The target is a helix-turn-helix protein from Curtobacterium: MSASTGELAAVGIDVGAQKPAVARALVCIEARYRGRLTEPEIAAASGYSKRGLQEAFQRDLGIPPSAVVRLLRLHRARTMILANPYQPVGTAAAASGIPHFGRFSGYYRAQYGETPSDTAHAARARLPV

The starting binder is a nanobody (VHH) of 121 residues: QVQLQESGGGLVQAGGSLRLSCTTSGFTFRGLPESWFRQAPGEEREFVGAIYRNNDRTDYADSVKGRFTISRDNAKNTFYLQMNSLKTEDTAVYYCARGIDVYRSSEPGVWGQGTQVTVSS

The predicted pose of the binder on its target:
């Protein structure tokens, strides 16, 4: 792995700049965010207690571990939509580990300023007919 | 520790302009959306506007569209709220925020301490 892994770097997180325990937690998140991933599992990978993990992420990143998971899931969903804008956007969300489509659209819009369907529509408009 | 600090608030006459700044310190990674909220006395905190990651797209509450502009200077870890054509109803404490849910404060994120803006007639 490079000092900055591709997906974490794409969401603005430089793993190489982090303290070892936070870096271990981030690597665990990047490897496993697409599936079921619990906070105890992330804490175990880092060597933190569950409370220690929350405190370290708030201190060092300003967001909780669950928000990092969500950032990666949103990023993957966006990447999938851009790569195949004709698929249903819910398919991209599901493949990215996002369990609840209703919240997905809200979080996606909060992150990117457009809905997943807006992203798909704009991407289709840029493809050759 | 990540912290946000607002500056630039103050007293201004109606029709005037102010520019608020929000500076991030501590660990700072780029790409999170950033937003402004405001709270008048006795009212709930309300969304003012947001700037999104990587494309600088902005969105605004209807009450401020066309008068307020958000911009970002990543090199200074600072984002701004330019407020023009101010009205007395814009009087509030203004808060900056950073996090994945820029429309609501229900998710954990980082908030500034607030800066008072007072618009006199």
């Amino acid at each position: 792995m490079s000092a900055s892994t591709g997906e974490l770097a794409a969401v603005g997180i430089d793993v190489g700049a982090q303290k070892p325990a936070v870096a271990r937690a981030l690597v665990c998140i990047e490897a496993r965010y697409r599936g079921r991933l619990t906070e105890p599992e992330i804490a175990a990978a880092s060597g933190y207690s569950k409370r220690g993990l929350q405190e370290a992420f708030q201190r060092d990143l300003g967001i909780p571990p669950s928000a990092v998971v969500r950032l990666l899931r949103l990023h993957r969903a966006r990447t999938m939509i851009l790569a195949n804008p004709y698929q249903p956007v819910g398919t991209a969300a599901a493949a990215s580990g996002i369990p609840h489509f209703g919240r997905f659209s809200g979080y996606y819009r909060a992150q990117y300023g457009e809905t997943p369907s807006d992203t798909a529509h704009a991407a289709r408009a840029r493809l050759p007919v | 520790q990540v912290q946000l600090q607002e500056s630039g608030g103050g007293l201004v006459q109606a029709g005037g302009s102010l520019r608020l700044s929000c500076t991030t310190s501590g660990f700072t990674f780029r790409g999170l959306p950033e937003s402004w909220f405001r709270q008048a006395p006795g009212e709930e905190r309300e969304f003012v506007g947001a700037i999104y990651r990587n494309n600088d797209r902005t969105d605004y509450a209807d009450s401020v569209k066309g008068r307020f502009t958000i911009s970002r200077d990543n090199a200074k870890n600072t984002f701004y709220l330019q407020m023009n054509s101010l009205k007395t109803e814009d009087t509030a404490v203004y808060y900056c925020a950073r996090g994945i849910d820029v429309y609501r404060s229900s998710e954990p994120g980082v908030w500034g301490q607030g800066t008072q803006v007072t618009v006199s007639s």

Residues are numbered sequentially along each chain, not by an antibody scheme. The site on the target combines helices and loops from three main stretches: A9 to Q18, Q58 to R78, and R109 to E114.

At the start, the binder's framework residues Q1 and V2 form backbone hydrogen bonds with target R59. In CDR1, F29 lies against target G12, I13, L61 and I63, and P33 rests on target Q111. In CDR2, Y52 covers target A110, Y112 and G113, while R57 and D59 form salt bridges with target E114 and R109, respectively. CDR3 contributes I100, Y103 and V110.

All structures and binding outcomes here are predicted by a computer model, not measured.

## Variant 1: CDR1 and CDR2

F27H/L32M/R53N/R57Q has lower predicted affinity than the starting design. Binder H27 now lies against target D60 and L61, M32 adds a contact with target I63, and N53 grazes target Q111 and Y112. Glutamine at binder position 57 gives up the salt bridge to target E114, which gains a hydrogen bond from binder N54, and binder I100 loses target L71. With gains and losses mixed, no single mutation can be blamed.

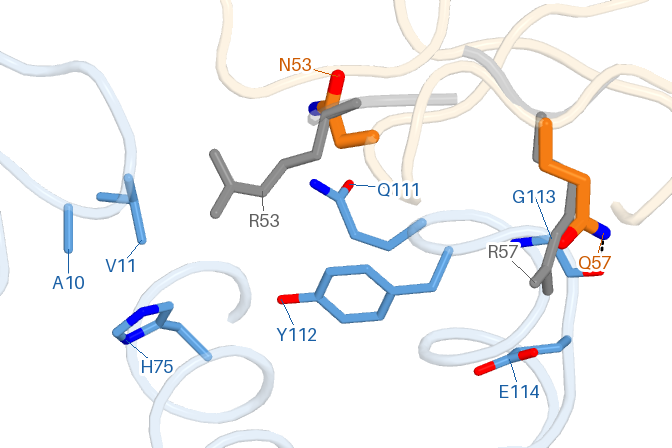
R57Q and R53N near target Q111, Y112, G113 and E114, with old side chains gray, new ones orange and target residues blue. Dashes in these pictures mark polar contacts in a single prediction; the text goes by what most predictions agree on, which may be fewer bonds.

## Variant 2: positions 33 and 53

P33M/R53T is strongly disfavored by the calculation. Before the change, binder P33 rests on target Q111 and binder R53 has no stable partner. Afterward the model cannot place the binder reliably, so there are no new contacts to read. Proline restricts the backbone, and replacing it with flexible methionine may unsettle CDR1, though this pair does not isolate that effect.

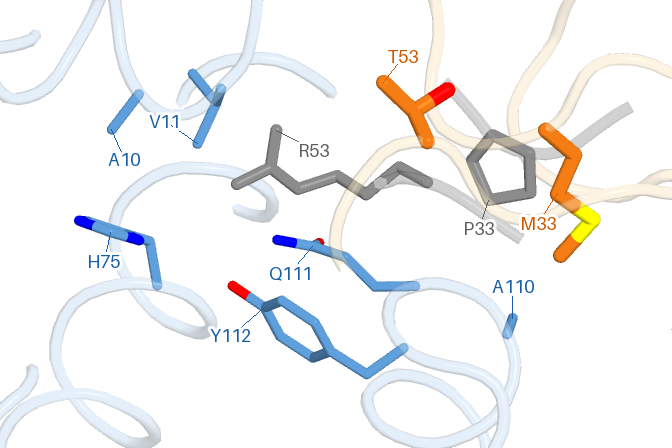
P33M and R53T, shown with target A10, V11, Q111 and Y112.

## Variant 3: position 52

Y52F raises predicted affinity and becomes the best design so far. The binder's ring keeps its contacts with target A110, Y112 and G113 and adds target Q111. Only a hydroxyl has been removed. Burying a hydroxyl without a good partner is costly, so a plain phenyl ring may settle more easily against the end of this target helix.

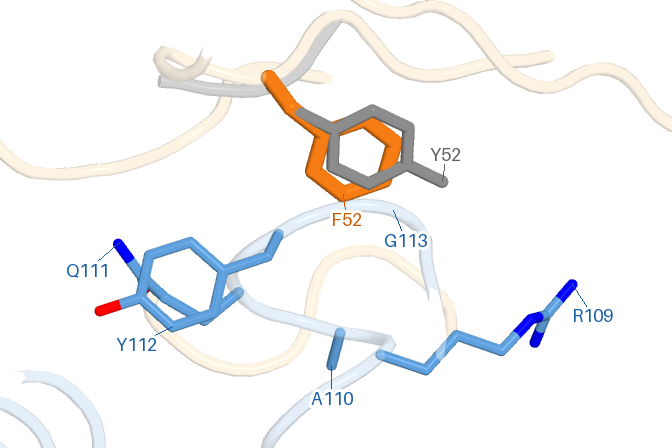
Y52F beside target A110, Q111, Y112 and G113.

## Variant 4: position 57

R57Q leaves predicted affinity about the same and is not kept. The binder's arginine lies against target G113 and pairs with target E114, whereas glutamine hydrogen bonds to the backbone of that glycine. Binder P108 also loses target P64. The salt bridge appears replaceable, perhaps because the hydrogen bond compensates for it.

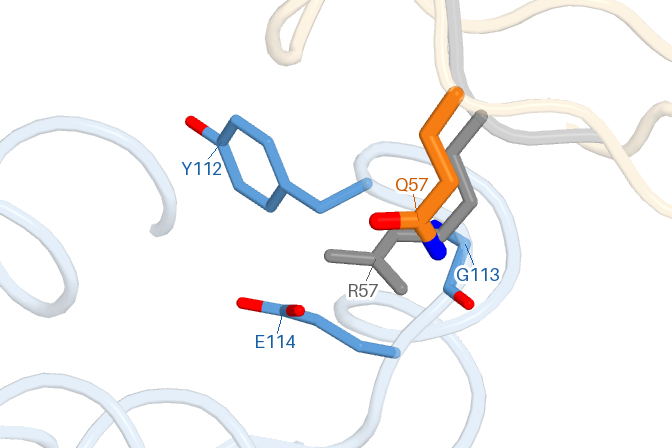
R57Q with target Y112, G113 and E114.

## Variant 5: positions 33 and 103

P33S/Y103K is expected to hurt binding greatly. Binder S33 trades proline's packing on target Q111 for a hydrogen bond to its backbone. Binder Y103 had lain against target R109 and A110, but lysine finds no lasting contact, and the salt bridge from binder D59 to target R109 disappears. A positive charge may be unwelcome beside that arginine, although either mutation could account for the drop.

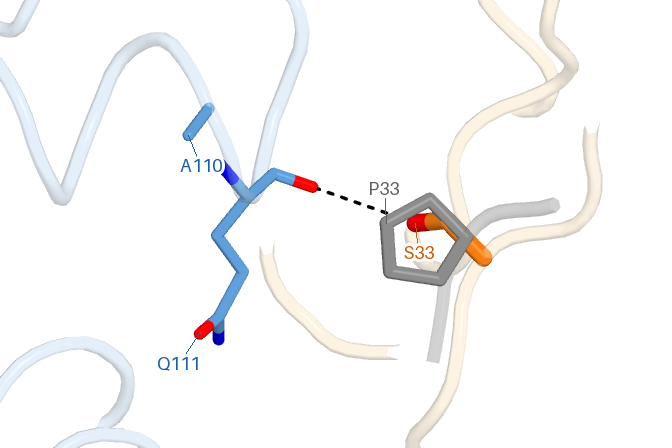
P33S next to target A110 and Q111.

## Variant 6: position 33

With P33T alone, predicted affinity is far lower. Like serine, threonine hydrogen bonds to the backbone of target Q111 instead of packing against the residue. The loop's other contacts shift: binder G31 loses its bond to target Q111, while binder T28 and R30 gain bonds to target Q18 and G12. Extra hydrogen bonds do not rescue the design. All three replacements of P33 occur in strongly disfavored variants, suggesting that proline's shape and rigidity matter.

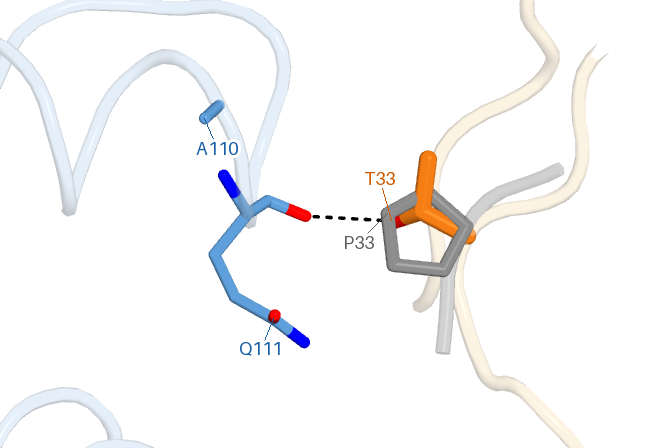
P33T next to target A110 and Q111.

## Variant 7: positions 29 and 102

The calculation strongly disfavors F29E/V102W. Binder F29 had occupied a nonpolar patch of target G12, I13, L61, I63 and L71, while binder V102 only brushed target A110. No reliable bound arrangement emerges for the variant. A carboxylate would be costly to bury in that patch, and tryptophan could be too bulky for its position, but these possibilities cannot be separated.

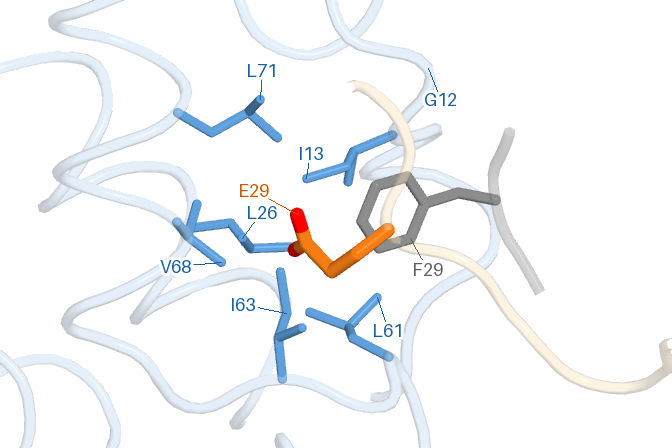
F29E, with the variant laid onto the earlier design's pose, among target G12, I13, L61, I63 and L71.

## Variant 8: CDR2 and CDR3

F52V/R57K/V102L/Y103D has much lower predicted affinity. Again the model finds no dependable placement. Two binder rings, F52 and Y103, are removed from the target stretch running from R109 to G113. Losing their broad packing surfaces is a plausible cause, but the other mutations may contribute.

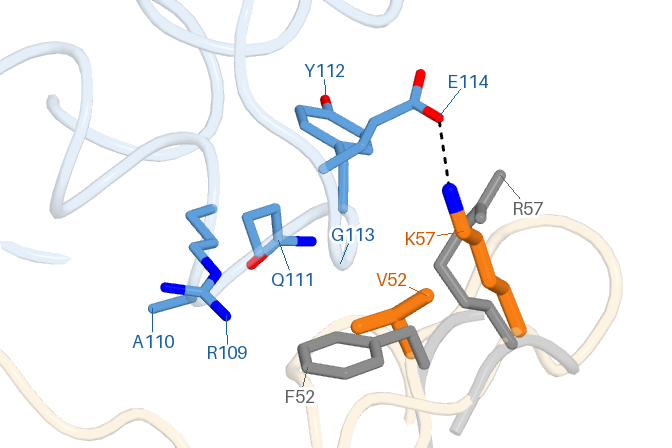
F52V and R57K along target residues R109 to E114.

## Variant 9: positions 52, 57, 100 and 110

F52H/R57K/I100Y/V110S is disfavored by the calculation. Binder H52 hydrogen bonds to the backbones of target A110 and G113 but lacks phenylalanine's contact with target Q111. Binder K57 preserves the salt bridge, and Y100 meets target A67 and R70 as isoleucine did. Binder S110 only skims target G62, where valine packed, and binder P108 loses target P64. The new polar contacts seem not to repay the lost packing.

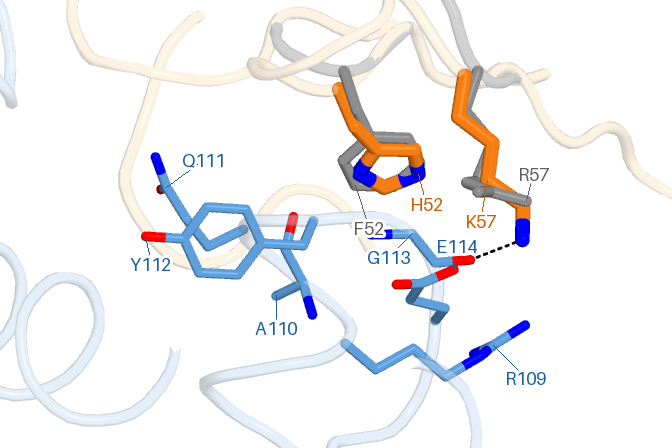
F52H and R57K with target A110, Q111, Y112, G113 and E114.

## Variant 10: all three CDRs

Predicted affinity falls sharply with L32H/F52Y/N54H/V110Q. Binder L32 had packed against target I63 and L71, and V110 against target G62, but their polar replacements make only glancing contact. Binder Y52 loses target A110, and H54 lacks asparagine's hydrogen bond to the backbone of target Y112. Target R109 also loses both binder D59 and Y103. The losses are too widespread to assign to one mutation.

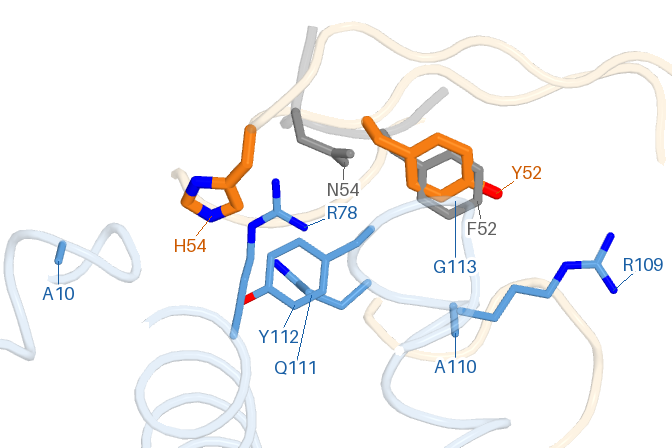
F52Y and N54H near target R78, A110, Q111, Y112 and G113.

## Variant 11: position 100

I100F is expected to hurt binding. Phenylalanine touches target A67 and R70 just as isoleucine does, but elsewhere binder F52 loses target A110 and binder P108 loses target P64. The larger ring may nudge the binder out of position, a reading that also fits the variant containing I100Y.

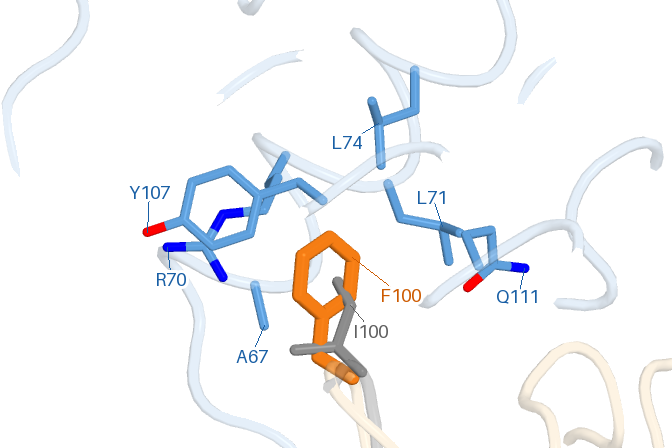
I100F with target A67, R70, L71 and L74.

## Variant 12: positions 29 and 54

F29V/N54T is favored by the calculation, and both mutations join Y52F in the best design so far. Binder V29 retains only target I13 and L61 from phenylalanine's patch. Binder T54 gives up the hydrogen bond to target Y112 and sits lightly against that residue and target R78. Meanwhile, binder R30 and G31 gain backbone-to-backbone hydrogen bonds with target G12 and V11. A smaller nonpolar residue may let CDR1 approach the target backbone, though neither mutation is tested alone.

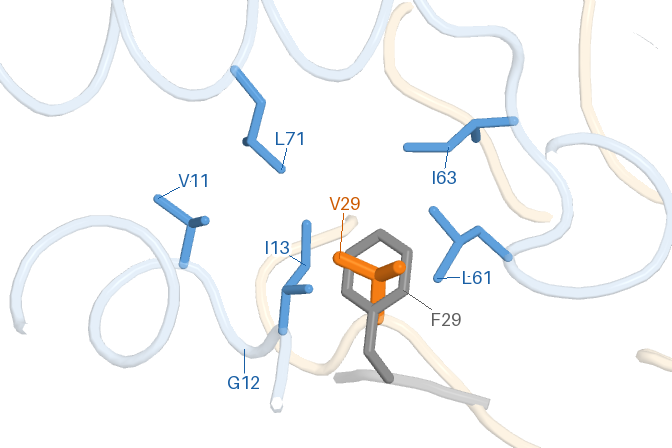
F29V among target V11, G12, I13, L61 and I63.

## Variant 13: position 102

V102A gives higher predicted affinity and is carried forward. Where the binder's valine only grazed target A110, alanine forms a backbone-to-backbone hydrogen bond with it. The gain comes despite binder R30 losing its bond to target G12 and binder F52 losing target A110. Trimming the branched side chain probably allows the two main chains to meet.

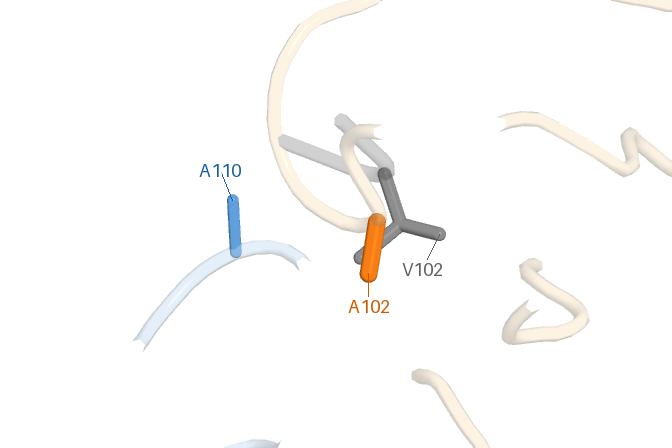
V102A beside target A110.

## Variant 14: positions 29, 52, 57 and 101

V29I/F52Y/R57K/D101G lowers predicted affinity. Binder I29 adds target I63, while Y52 and K57 keep their predecessors' contacts. Binder G101 barely reaches target A110, against which aspartate had packed. Binder A102 loses its backbone bond, I100 its contact with target A67, and D59 its salt bridge. Glycine may loosen CDR3, and the variant also reverses the favored Y52F.

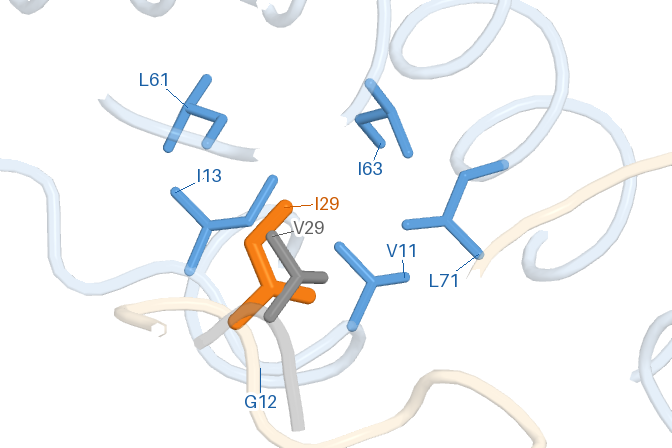
V29I among target G12, I13, L61 and I63.

## Variant 15: positions 31, 56, 101 and 104

G31A/D56G/D101N/R104N is expected to help binding, and all four mutations enter the best design so far. Binder A31 keeps glycine's backbone hydrogen bonds to target V11 and Q111 and now also packs against that valine. Binder R30 gains contact with target G12, while L32 loses target L71. Binder N101 rests on target A110 as aspartate did, and positions 56 and 104 make no lasting contact before or after. The added methyl group is an attractive explanation, but its effect is not isolated.

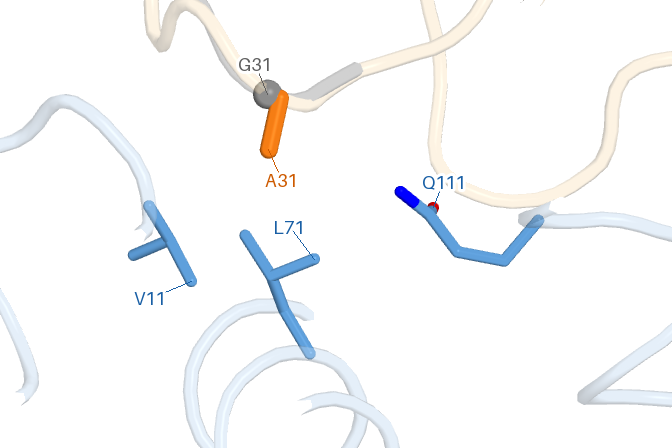
G31A with target V11, L71 and Q111.

## Variant 16: position 106

S106R is strongly disfavored by the calculation. Neither serine nor arginine at this binder position holds a contact with the target, so local contacts do not explain the result. Elsewhere, binder V2 loses its backbone bond to target R59 and its packing on target L61 and G62, while binder R98 gains a bond to the backbone of target L61. The large, charged side chain may indirectly displace the binder's N terminus.

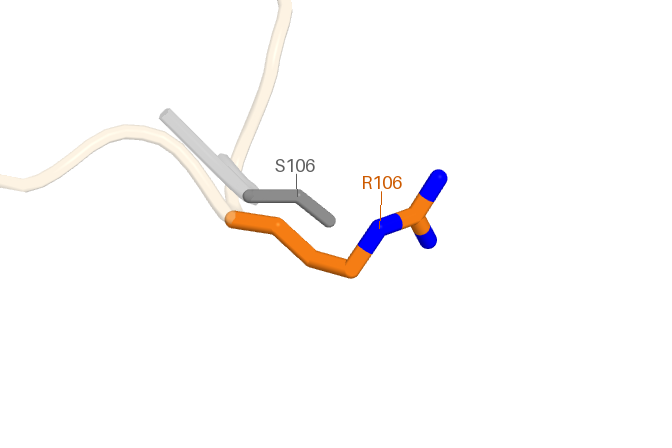
S106R, with no target residue close enough to be drawn.

## Variant 17: position 30

R30Y makes no appreciable difference to predicted affinity, so arginine stays. Both binder residues hydrogen bond to the backbone of target A9 and lie against target G12. Tyrosine also reaches target V11, showing that an added contact need not bring a computed gain.

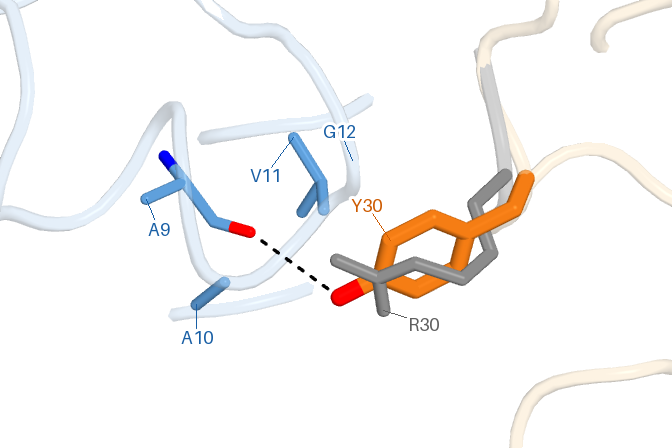
R30Y alongside target A9, A10, V11 and G12.

## The resulting design

The best design overall is variant 15, which carries F29V/G31A/Y52F/N54T/D56G/D101N/V102A/R104N relative to the start. Its predicted affinity is far higher than the starting design's, and its interface is modelled with confidence.

Its sequence is: QVQLQESGGGLVQAGGSLRLSCTTSGFTVRALPESWFRQAPGEEREFVGAIFRTNGRTDYADSVKGRFTISRDNAKNTFYLQMNSLKTEDTAVYYCARGINAYNSSEPGVWGQGTQVTVSS

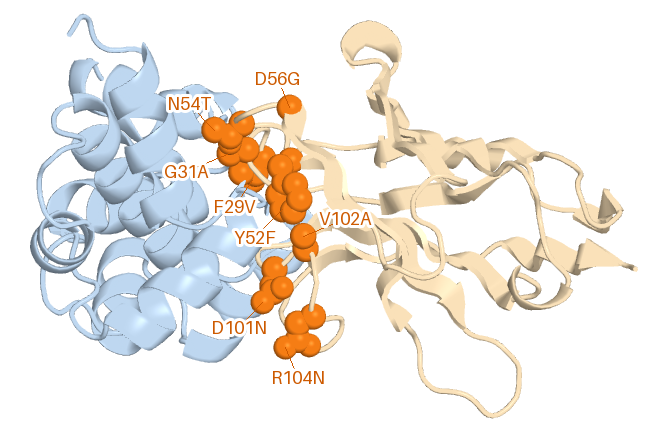
The whole final complex, with the target pale blue, the binder pale orange and side chains that differ from the start as orange spheres.

## What this target wants from a binder

Around target V11, I13, L61 and I63, the predictions favor a nonpolar CDR1 surface made of F27, V29, A31 and L32, with compact residues at 29 and 31 and a backbone hydrogen bond to target V11. Along target R109 to G113, they favor the binder's proline at 33, phenylalanine over tyrosine at 52, and a small alanine at 102 whose backbone bonds to target A110. The best design also keeps binder Y103 and D59 against target R109. Toward the middle stretch of the site, aliphatic binder residues carry much of the contact: I100 on target A67, R70 and L71, and V2 and V110 on target G62.

Binder positions 30 and 57 are more forgiving, accepting tyrosine and glutamine with little predicted change. The clearest things to avoid in the binder are replacing P33, an aromatic ring at 100, and arginine at 106. Charged residues at 29 or 103 and polar ones at 32 or 110 are also suspect, though they appear only alongside other mutations. Overall, the predictions favor close nonpolar packing and backbone pairing over added bulk or extra side-chain hydrogen bonds.